The starting design is a 63-residue, three-helix minibinder against a RimJ/RimL family protein N-acetyltransferase. All structures and binding effects described here are predictions, not measurements, and may be mistaken.

Target sequence: MLKLVTDRLLIAALDLENFKLYIEDTAKLEKNLGVKVTGRELSSEIKEIFTKPYHKALNDKENYLWYTNWQIILKDENKIIGGITFKGPVNRKGEVEVGYGIDQDYQNKGYMTETLSTIIKWSFSQNKVKIVTAETNKDNKASQRVLEKVGMKKYKEEEKTFWYKIEKTTKRGVRL

Starting design: MKKLSPEALKEIKALSKSFLRYDGNANQREIDRFIAYAHSVLKEKGHDVTEEQLREEFRKYRS

Predicted starting complex, target first:
């Protein structure tokens, strides 16, 4: 199971077995990961939201990292505090889109910035990935601030949302 | 505007936090779907909550 390491966090991409546990039995997932058992349970809506990505991962196991949930683990508390999901594998333009969430009690502590910075770096190490994108509502100033802090730039405006992107730096972009 | 009961506020808090843990950067269409779902759940449990009241409470949990 892939884990990215930061100063304060482990960012764990759930393998297929653990992704199934995440949907079906969160306490068993927490035990399986060796983290604090919180008693938190997914709502039926959230379970349904993850059912389709789980089946996509089963049917495209070579790309499962782009469908699974990545758990954000705070080392000091040995606790899952949030998650990252990609919205599918890289497209023909070299783009991947990221969604993310963190428990309210852990917001405004730099954890999401630390996570997204690491996820972006990992994404650019992957074959054909050139651009990471994210969409967020115009009234979600906290999300906009996080995206700006990780170096993403607003590039498209819709009625109620902004789109942000960051492009992989290449040697062709270095002045010679 | 009617004051929301403590029981309704507790349910709205739980539903909102659960959703935002998974989709903290949700776009408007994703929010609208969540609001419709959450409103249905609250109504089924007998809470007198409008979608507008629910949206206002939900906004409190986005940072």
């Amino acid at each position: 199971m892939l884990k990215l390491v930061t100063d304060r966090l482990l960012i764990a991409a759930l393998d297929l077995e653990n992704f199934k546990l995440y949907i079906e039995d969160t306490a068993k997932l927490e035990k399986n990961l060796g983290v604090k058992v919180t008693g938190r349970e997914l709502s039926s809506e959230i379970k349904e939201i993850f059912t389709k990505p789980y089946h996509k991962a089963l049917n495209d196991k070579e790309n499962y990292l782009w469908y699974t949930n990545w758990q954000i683990i705070l080392k000091d508390e040995n606790k899952i505090i949030g998650g990252i999901t990609f919205k599918g594998p890289v497209n023909r333009k070299g783009e991947v889109e990221v969604g993310y969430g963190i428990d309210q009690d852990y917001q405004n502590k730099g954890y999401m910035t630390e996570t997204l910075s690491t996820i972006i770096k990992w994404s650019f190490s992957q074959n054909k990935v050139k651009i990471v994108t994210a969409e967020t509502n115009k009234d979600n100033k906290a999300s906009q601030r996080v995206l700006e802090k990780v170096g993403m730039k607003k590039y498209k405006e819709e009625e109620k949302t902004f789109w942000y992107k960051i492009e992989k730096t290449t040697k062709r972009g270095v002045r010679l | 505007m009617k004051k929301l009961s403590p029981e309704a506020l507790k349910e709205i808090k739980a539903l909102s936090k659960s959703f935002l843990r998974y989709d903290g950067n949700a776009n408007q269409r994703e929010i609208d779907r969540f609001i419709a779902y959450a409103h249905s759940v609250l109504k089924e449990k007998g809470h007198d909550v409008t979608e507008e009241q629910l949206r206002e409470e939900f906004r409190k949990y986005r940072s």

The loop after the binder's first helix lies against the target's strands. Binder Gly24 and Asn25 form backbone hydrogen bonds with target Tyr100, while Asn27 and Gln28 hydrogen-bond to target Glu135 and Asn137, respectively. From helix 1, binder Tyr22 rests among target Tyr22, Leu42, Ile46 and Phe50. Salt bridges link binder Arg21 to target Asp103, Glu30 to target Lys87, and Arg62 to target Asp139.

Mutations are always in the binder, and each variant is compared with its parent, the best design up to that point.

## Variant 1: Asn27His/Gln28Tyr

Loop residue Asn27 hydrogen-bonds to target Glu135, and Gln28, which opens helix 2, bonds to target Asn137 and touches Lys160. With rings at both positions, the variant underperforms badly in silico and cannot be placed reliably on the target. Lost hydrogen bonds or added bulk could be responsible, at either site.

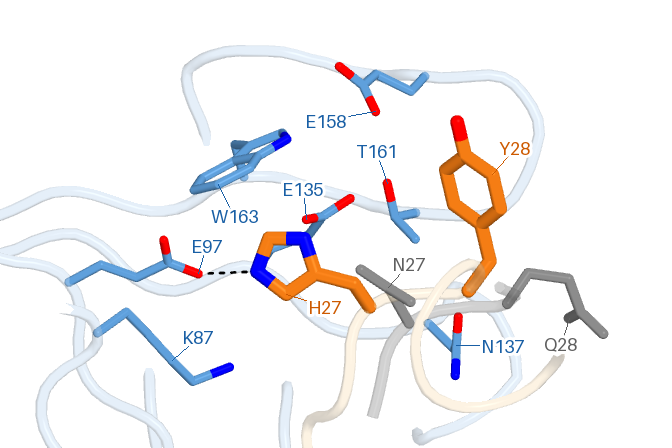
Asn27His/Gln28Tyr, with old side chains in gray, new ones in orange and target residues, including Glu135 and Asn137, in blue. Throughout, dashed lines are the polar contacts of just the one model drawn; a bond that most other predictions lack is treated as absent in the text.

## Variant 2: Arg62Lys

Lysine replaces the helix 3 arginine that pairs with target Asp139. The modelled interface deteriorates, and the binder's position becomes uncertain. Lysine keeps the positive charge and could in principle form the same salt bridge, so the contacts do not explain the result.

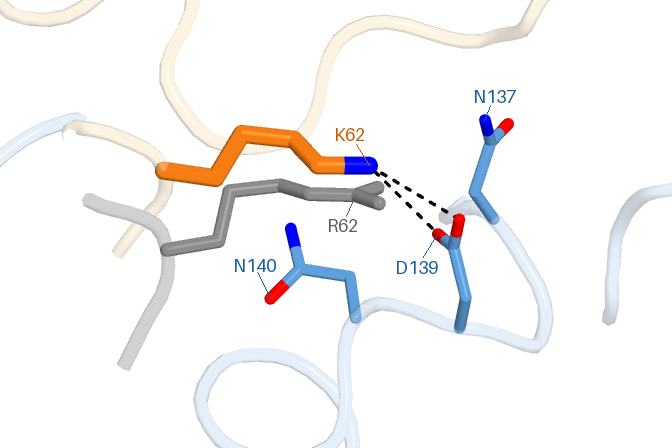
Arg62Lys beside target Asn137, Asp139 and Asn140.

## Variant 3: Gln28Thr/Arg62His

These mutations alter the binder's partners for target Asn137 and Asp139, respectively. In silico, the pair underperforms by a wide margin, with no dependable binding mode. Threonine may be too short to reproduce glutamine's hydrogen bonding, but its effect cannot be separated from the histidine's.

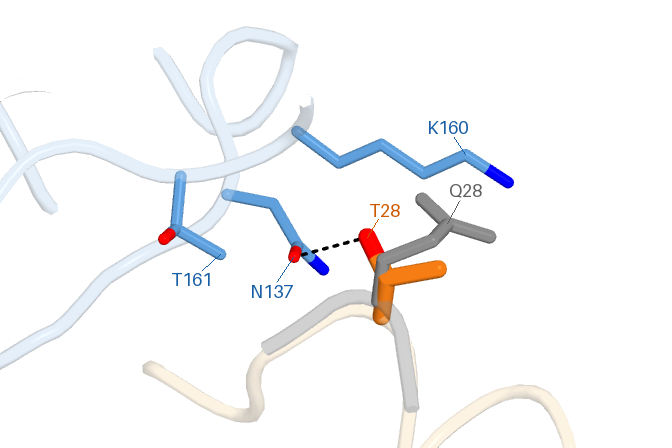
Gln28Thr with target Asn137, Lys160 and Thr161.

## Variant 4: Leu20Lys/Gly24Leu

Leu20 in helix 1 only grazes target Gly101 and Ile102, whereas the backbone of loop residue Gly24 bonds to target Tyr100 and Asn140. The modelled interface deteriorates sharply, leaving no clear placement. A leucine may not fit where glycine brings the backbones together, although the new charge at position 20 could also contribute.

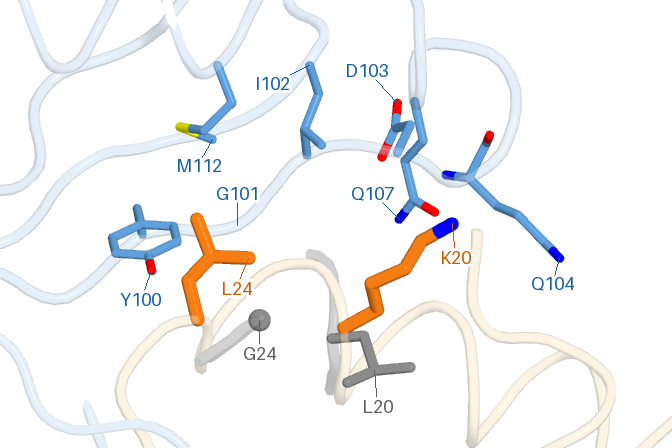
Leu20Lys/Gly24Leu laid onto the parent's pose, near target Tyr100, Gly101 and Ile102.

## Variant 5: Arg21Phe/Phe58Leu

Arg21 pairs with target Asp103 and touches Gly82, but also lies against the target's like-charged Arg40. Phe58 in helix 3 has no consistent contact with the target. This variant greatly underperforms in silico, and no trustworthy complex emerges. The cause could lie at the interface or in how the binder's own helices pack.

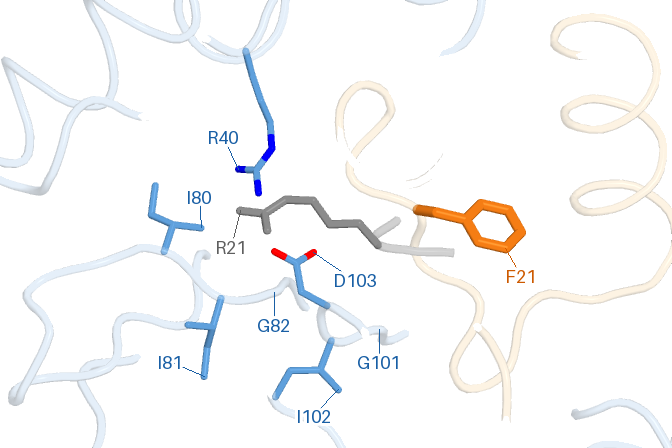
Arg21Phe among target Arg40, Ile81, Gly82 and Asp103.

## Variant 6: Asp23Met

The loop's Asp23 makes only glancing contact with target Tyr100. With methionine there, the modelled interface improves, and this variant becomes the parent. Met23 rests against target Ile49, binder Arg21 gains a backbone hydrogen bond with target Ile102, and binder Phe34 settles against target Glu45. The likely benefit is that a flexible nonpolar side chain suits this hydrophobic face of the target's helix better than a carboxylate does.

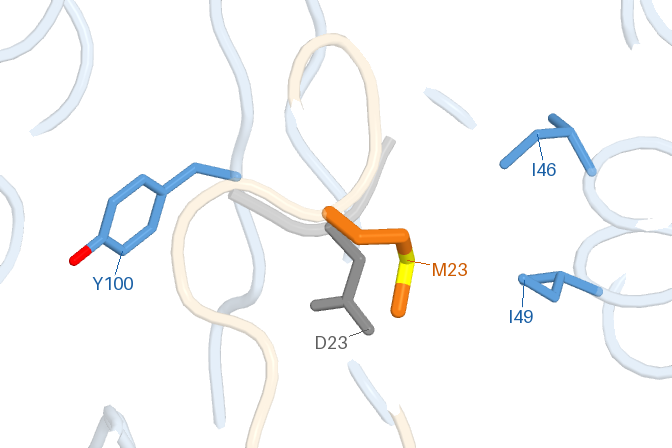
Asp23Met with target Ile46, Ile49 and Tyr100.

## Variant 7: Phe34Leu/Tyr61Glu

Phe34 in helix 2 lies against target Glu45, and Tyr61 in helix 3 brushes target Gln104. Replacing both rings makes the modelled interface deteriorate severely. Leu34 only skims target Glu45, Ile46 and Ile49, and Glu61 remains marginal. Helix 1 gains contacts with target Ser43 and Glu45 while losing some along Ile102 to Gln104, suggesting that one or both rings help set how the binder sits.

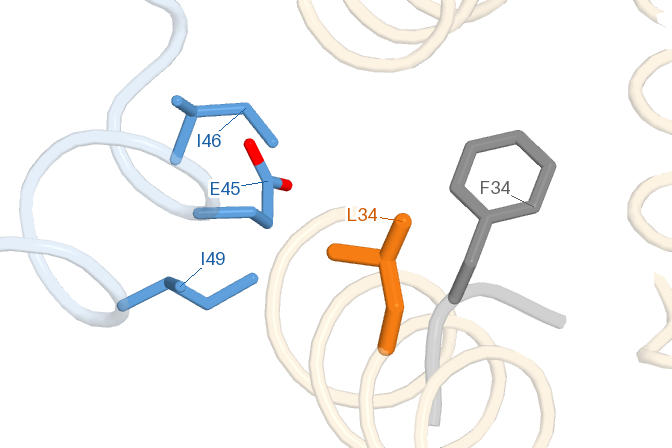
Phe34Leu near target Glu45, Ile46 and Ile49.

## Variant 8: Lys17Thr/Asn25Ile

In the parent, Lys17 of helix 1 touches target Gln104, and Asn25 hydrogen-bonds to the target backbone at Val98, Tyr100 and Glu135. The variant underperforms heavily in silico and finds no settled position. Isoleucine's side chain cannot form hydrogen bonds, making it the likelier cause, though it is not tested alone.

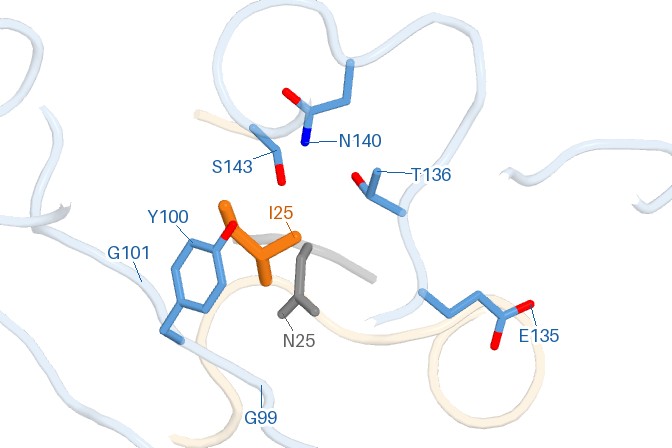
Asn25Ile among target Gly99, Tyr100 and Glu135.

## Variant 9: Phe19Trp/Arg62Glu

Phe19 in helix 1 contacts target Glu45, while Arg62 pairs with target Asp139 and touches Asn140. The modelled interface holds about level, and the parent stays. Trp19 meets target Ile46, and Glu62 still touches target Asn140 despite the like-charged Asp139 nearby. Binder Arg33 gains a salt bridge to target Glu45 as Arg21 loses its own to target Asp103. Gains may offset losses, but a positive charge at position 62 appears dispensable here.

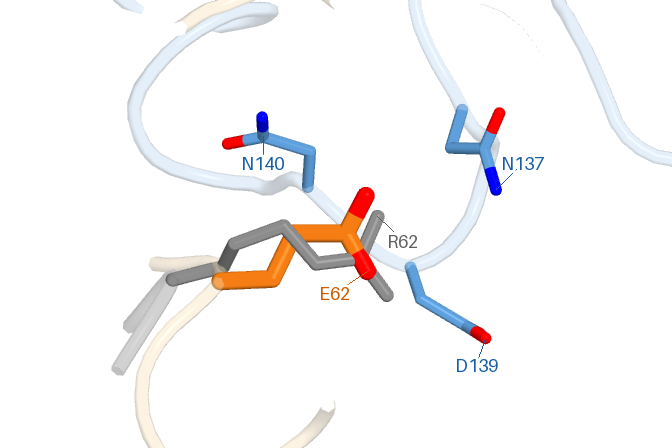
Arg62Glu beside target Asn137, Asp139 and Asn140.

## Variant 10: Asn25Asp/Tyr37Phe

Asn25, which bonds to the target's backbone, becomes an acid, and Tyr37, which meets target Glu45 from helix 2, loses its hydroxyl. The modelled interface deteriorates drastically, with no credible docking. Aspartate keeps asparagine's shape but cannot donate hydrogen bonds to backbone carbonyls, a plausible cause that leaves the hydroxyl's share unknown.

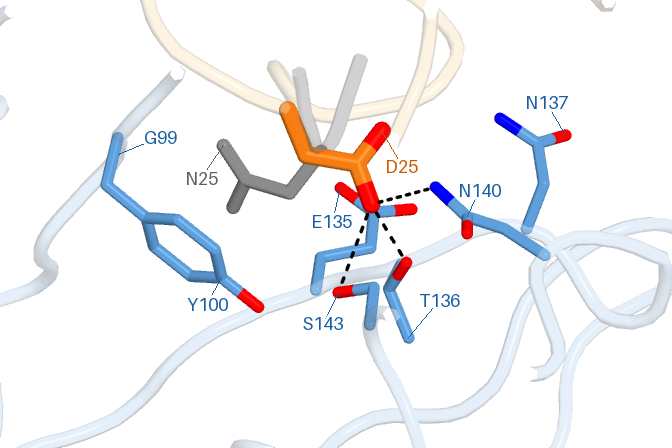
Asn25Asp with target Gly99, Tyr100, Glu135 and Thr136.

## Variant 11: Ala26Thr

Ala26 sits in the loop, in faint contact with target Thr136 and Asn137. Threonine alone is enough to make the design underperform severely in silico, and its placement is unresolved. Such light contacts do not account for this; perhaps a branched side chain disturbs the loop's shape.

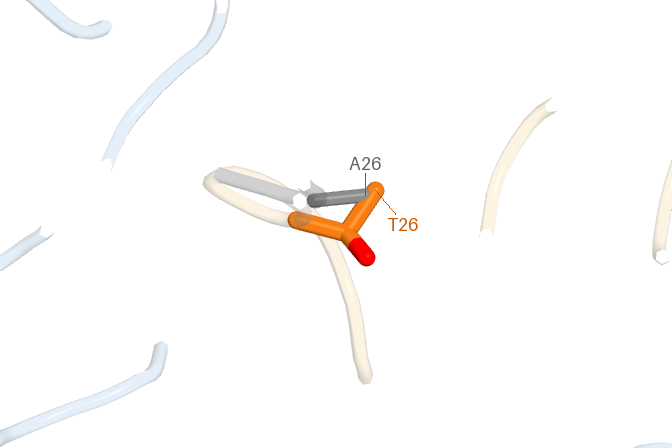
Ala26Thr, with no target residue close enough to be drawn.

## Variant 12: Phe19Ile/Asn25His

Phe19 leans on target Glu45, and Asn25 fits against target Gly99 and Tyr100 while bonding to the surrounding backbone. A large deterioration of the modelled interface follows, without a reliable arrangement of the chains. Histidine can donate a hydrogen bond, but its ring probably cannot match the amide's geometry. Ile19 may add to the cost.

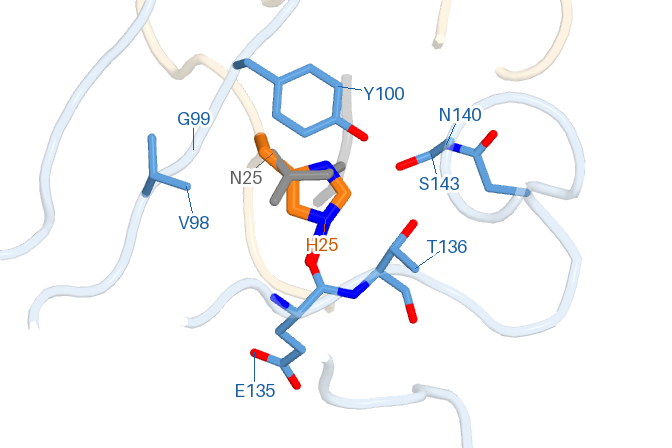
Phe19Ile's companion mutation, Asn25His, among target Val98, Gly99, Tyr100 and Glu135.

## Variant 13: Asn27Arg

Arginine replaces the loop asparagine that hydrogen-bonds to target Glu135. The variant underperforms in silico. Arg27 forms salt bridges with target Glu97 and Glu135, but also comes close to target Lys87. Repulsion there, or the cost of ordering a long side chain, may outweigh the new pairings.

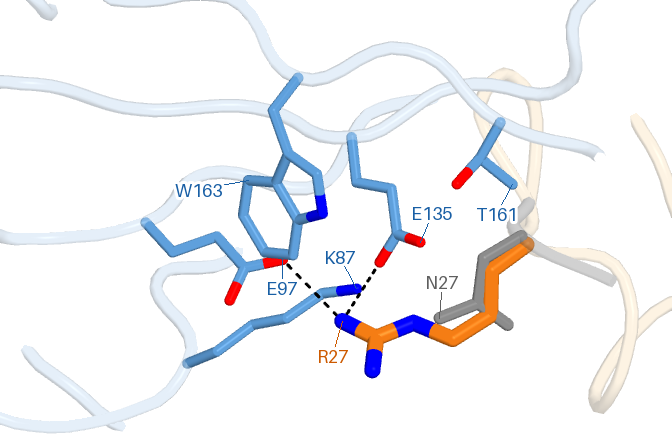
Asn27Arg near target Lys87, Glu97 and Glu135.

## Variant 14: Ile31His

Ile31 in helix 2 rests on target Asn137. With histidine in its place, the modelled interface deteriorates. His31 hardly reaches that residue, although binder Arg21 picks up contact with target Ile81. The flat, polar ring seems to fill this space less well than isoleucine.

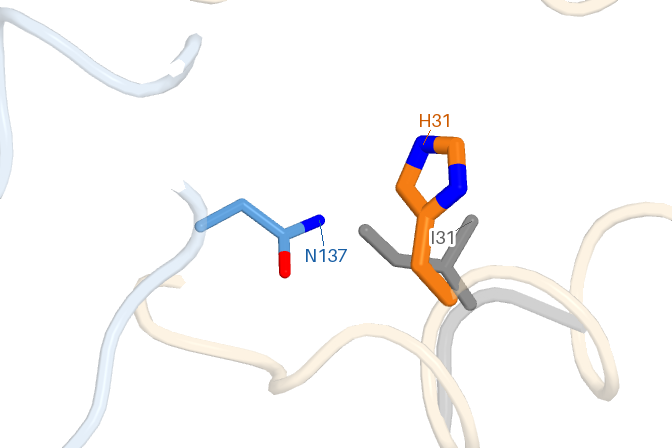
Ile31His beside target Asn137.

## Variant 15: Arg21Gln/Met23Ala

Arg21 engages target Arg40, Ile102 and Asp103, and Met23 covers target Ile49. Shortening both yields a variant that underperforms in silico. Gln21 retains only target Arg40, Ala23 falls short of target Ile49, and binder Lys17 and Phe34 lose their contacts too. Binder Tyr37 regains a hydrogen bond to target Ser44, apparently too little to make up for the reduced packing.

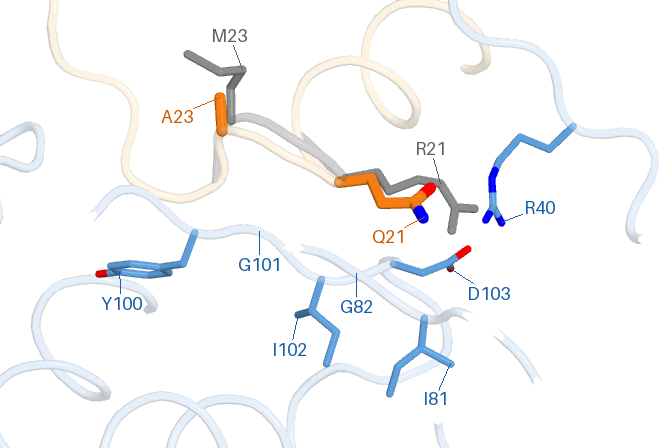
Arg21Gln/Met23Ala with target Arg40, Tyr100, Gly101 and Asp103.

## Variant 16: Tyr22His/Lys43Thr

Binder Tyr22 occupies the patch formed by target Tyr22, Leu42, Ile46 and Phe50, while Lys43 in helix 2 makes no lasting target contact. In silico the variant roughly ties with the parent, which is retained. His22 keeps the same neighbors and adds a hydrogen bond to target Tyr22, and Thr43 stays out of the interface. The patch seems to accept either ring.

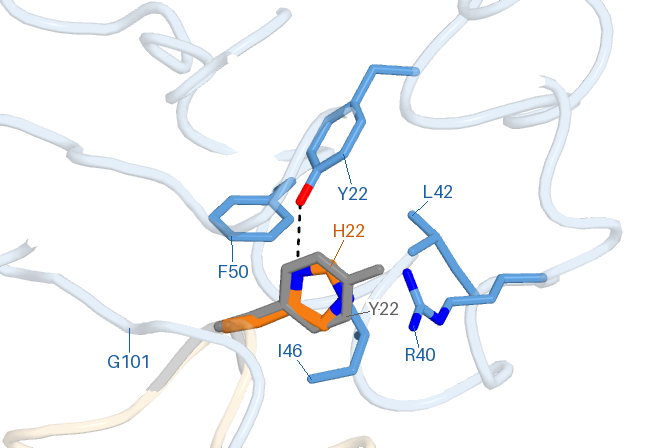
Binder Tyr22His among target Tyr22, Leu42, Ile46 and Phe50.

## Variant 17: Arg21Phe/Phe34His

Arg21 pairs with target Asp103 while lying close to target Arg40, and Phe34 touches target Glu45. This combination outperforms the parent in silico and takes its place. Phe21 lies across target Arg40, Ile81, Gly82 and Asp103, keeping the backbone bond to Ile102. His34 adds a hydrogen bond to target Glu45, and the backbone of binder Tyr61 bonds to target Gln104.

Relief of charge repulsion and a polar partner for the glutamate may both help, but neither is isolated. Arg21Phe also appears in variant 5, which casts suspicion on Phe58Leu there, although the designs differ at positions 23 and 34 as well.

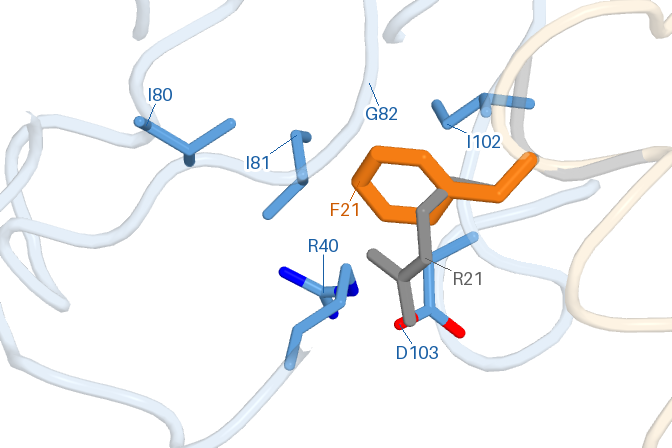
Arg21Phe with target Arg40, Ile81, Gly82, Ile102 and Asp103.

## Variant 18: Asn25Trp/Arg62His

Asn25 still bonds to the backbone of the target's strands, and Arg62 contacts target Asp139 and Asn140. The modelled interface deteriorates steeply, and no convincing complex forms. Tryptophan is probably too large for the asparagine's site, though His62 may share the cost.

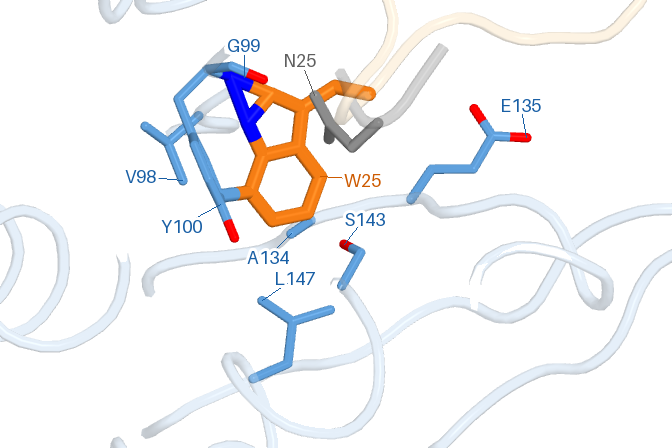
Asn25Trp among target Val98, Tyr100, Glu135 and Leu147.

## Variant 19: Lys17Arg/Arg62Met

Lys17 touches target Gln104, and Arg62 holds its salt bridge with target Asp139. The variant outperforms its parent in silico, and both mutations are kept. Arg17 retains the Gln104 contact and adds salt bridges to target Asp103 and Asp105. Met62 lies against target Asn140, with backbone hydrogen bonds to target Lys141 and Ala142.

Binder Arg59, Ser63 and Ile31 gain contacts with target Asp139, Arg145 and Asn137, respectively, while Gln28 loses its backbone bond to target Asn137. Arginine's broad charged group may suit the acidic loop, and the end of helix 3 seems to seat more closely, but the credit cannot be divided.

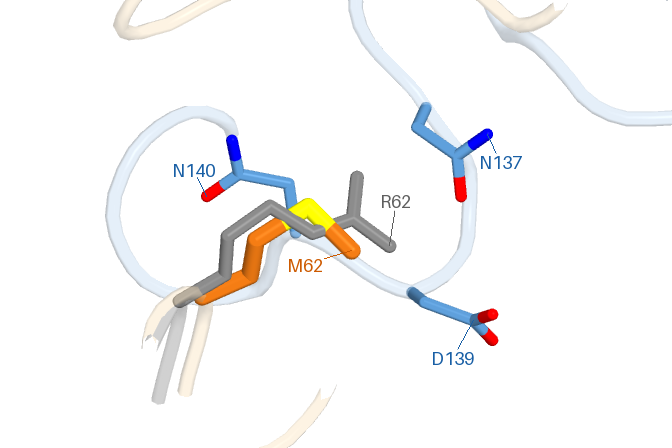
Arg62Met beside target Asn137, Asp139 and Asn140.

## What the predictions favor

The best design is variant 19, which carries Lys17Arg/Arg21Phe/Asp23Met/Phe34His/Arg62Met. It far outperforms the starting design in silico, and its interface is predicted with confidence.

Final design: MKKLSPEALKEIKALSRSFLFYMGNANQREIDRHIAYAHSVLKEKGHDVTEEQLREEFRKYMS

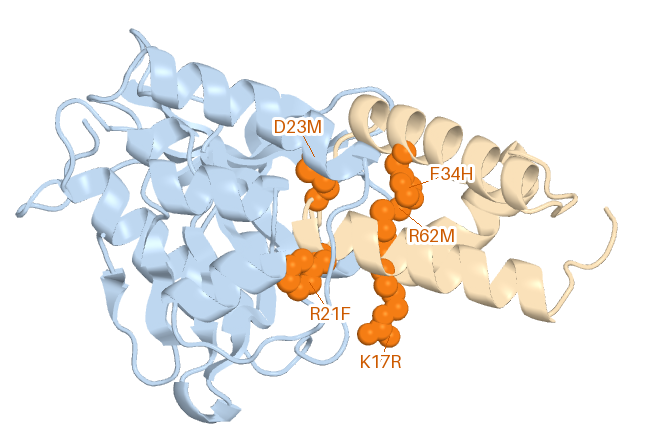
The final complex, with the target in pale blue, the binder in pale orange and side chains that differ from the start as orange spheres.

The predictions favor a compact binder loop that hydrogen-bonds to the target's strands, with glycine at 24, asparagine at 25 and alanine at 26. Every variant altering these fares far worse, though only Ala26Thr is tested alone. Next to them, the neutral amides Asn27 and Gln28 serve target Glu135 and Asn137, supported by a nonpolar Ile31 and by Glu30 pairing with target Lys87.

Around this core, the models favor a ring at 22, either tyrosine or histidine, and a long nonpolar side chain at 23 to reach target Ile49, the only gain traced to a single mutation. Paired mutations support phenylalanine at 21 beside target Arg40, a hydrogen-bonding ring at 34 for target Glu45, arginine at 17 for target Asp103 and Asp105, and methionine at 62, where charge alone does not predict the outcome.

The changes to avoid are added bulk or charge at positions 24 to 26, arginine at 27 near target Lys87 and, more tentatively, loss of the rings at 34, 58 and 61. On this target, new salt bridges do not ensure better predicted binding, so each should be weighed against the charges around it.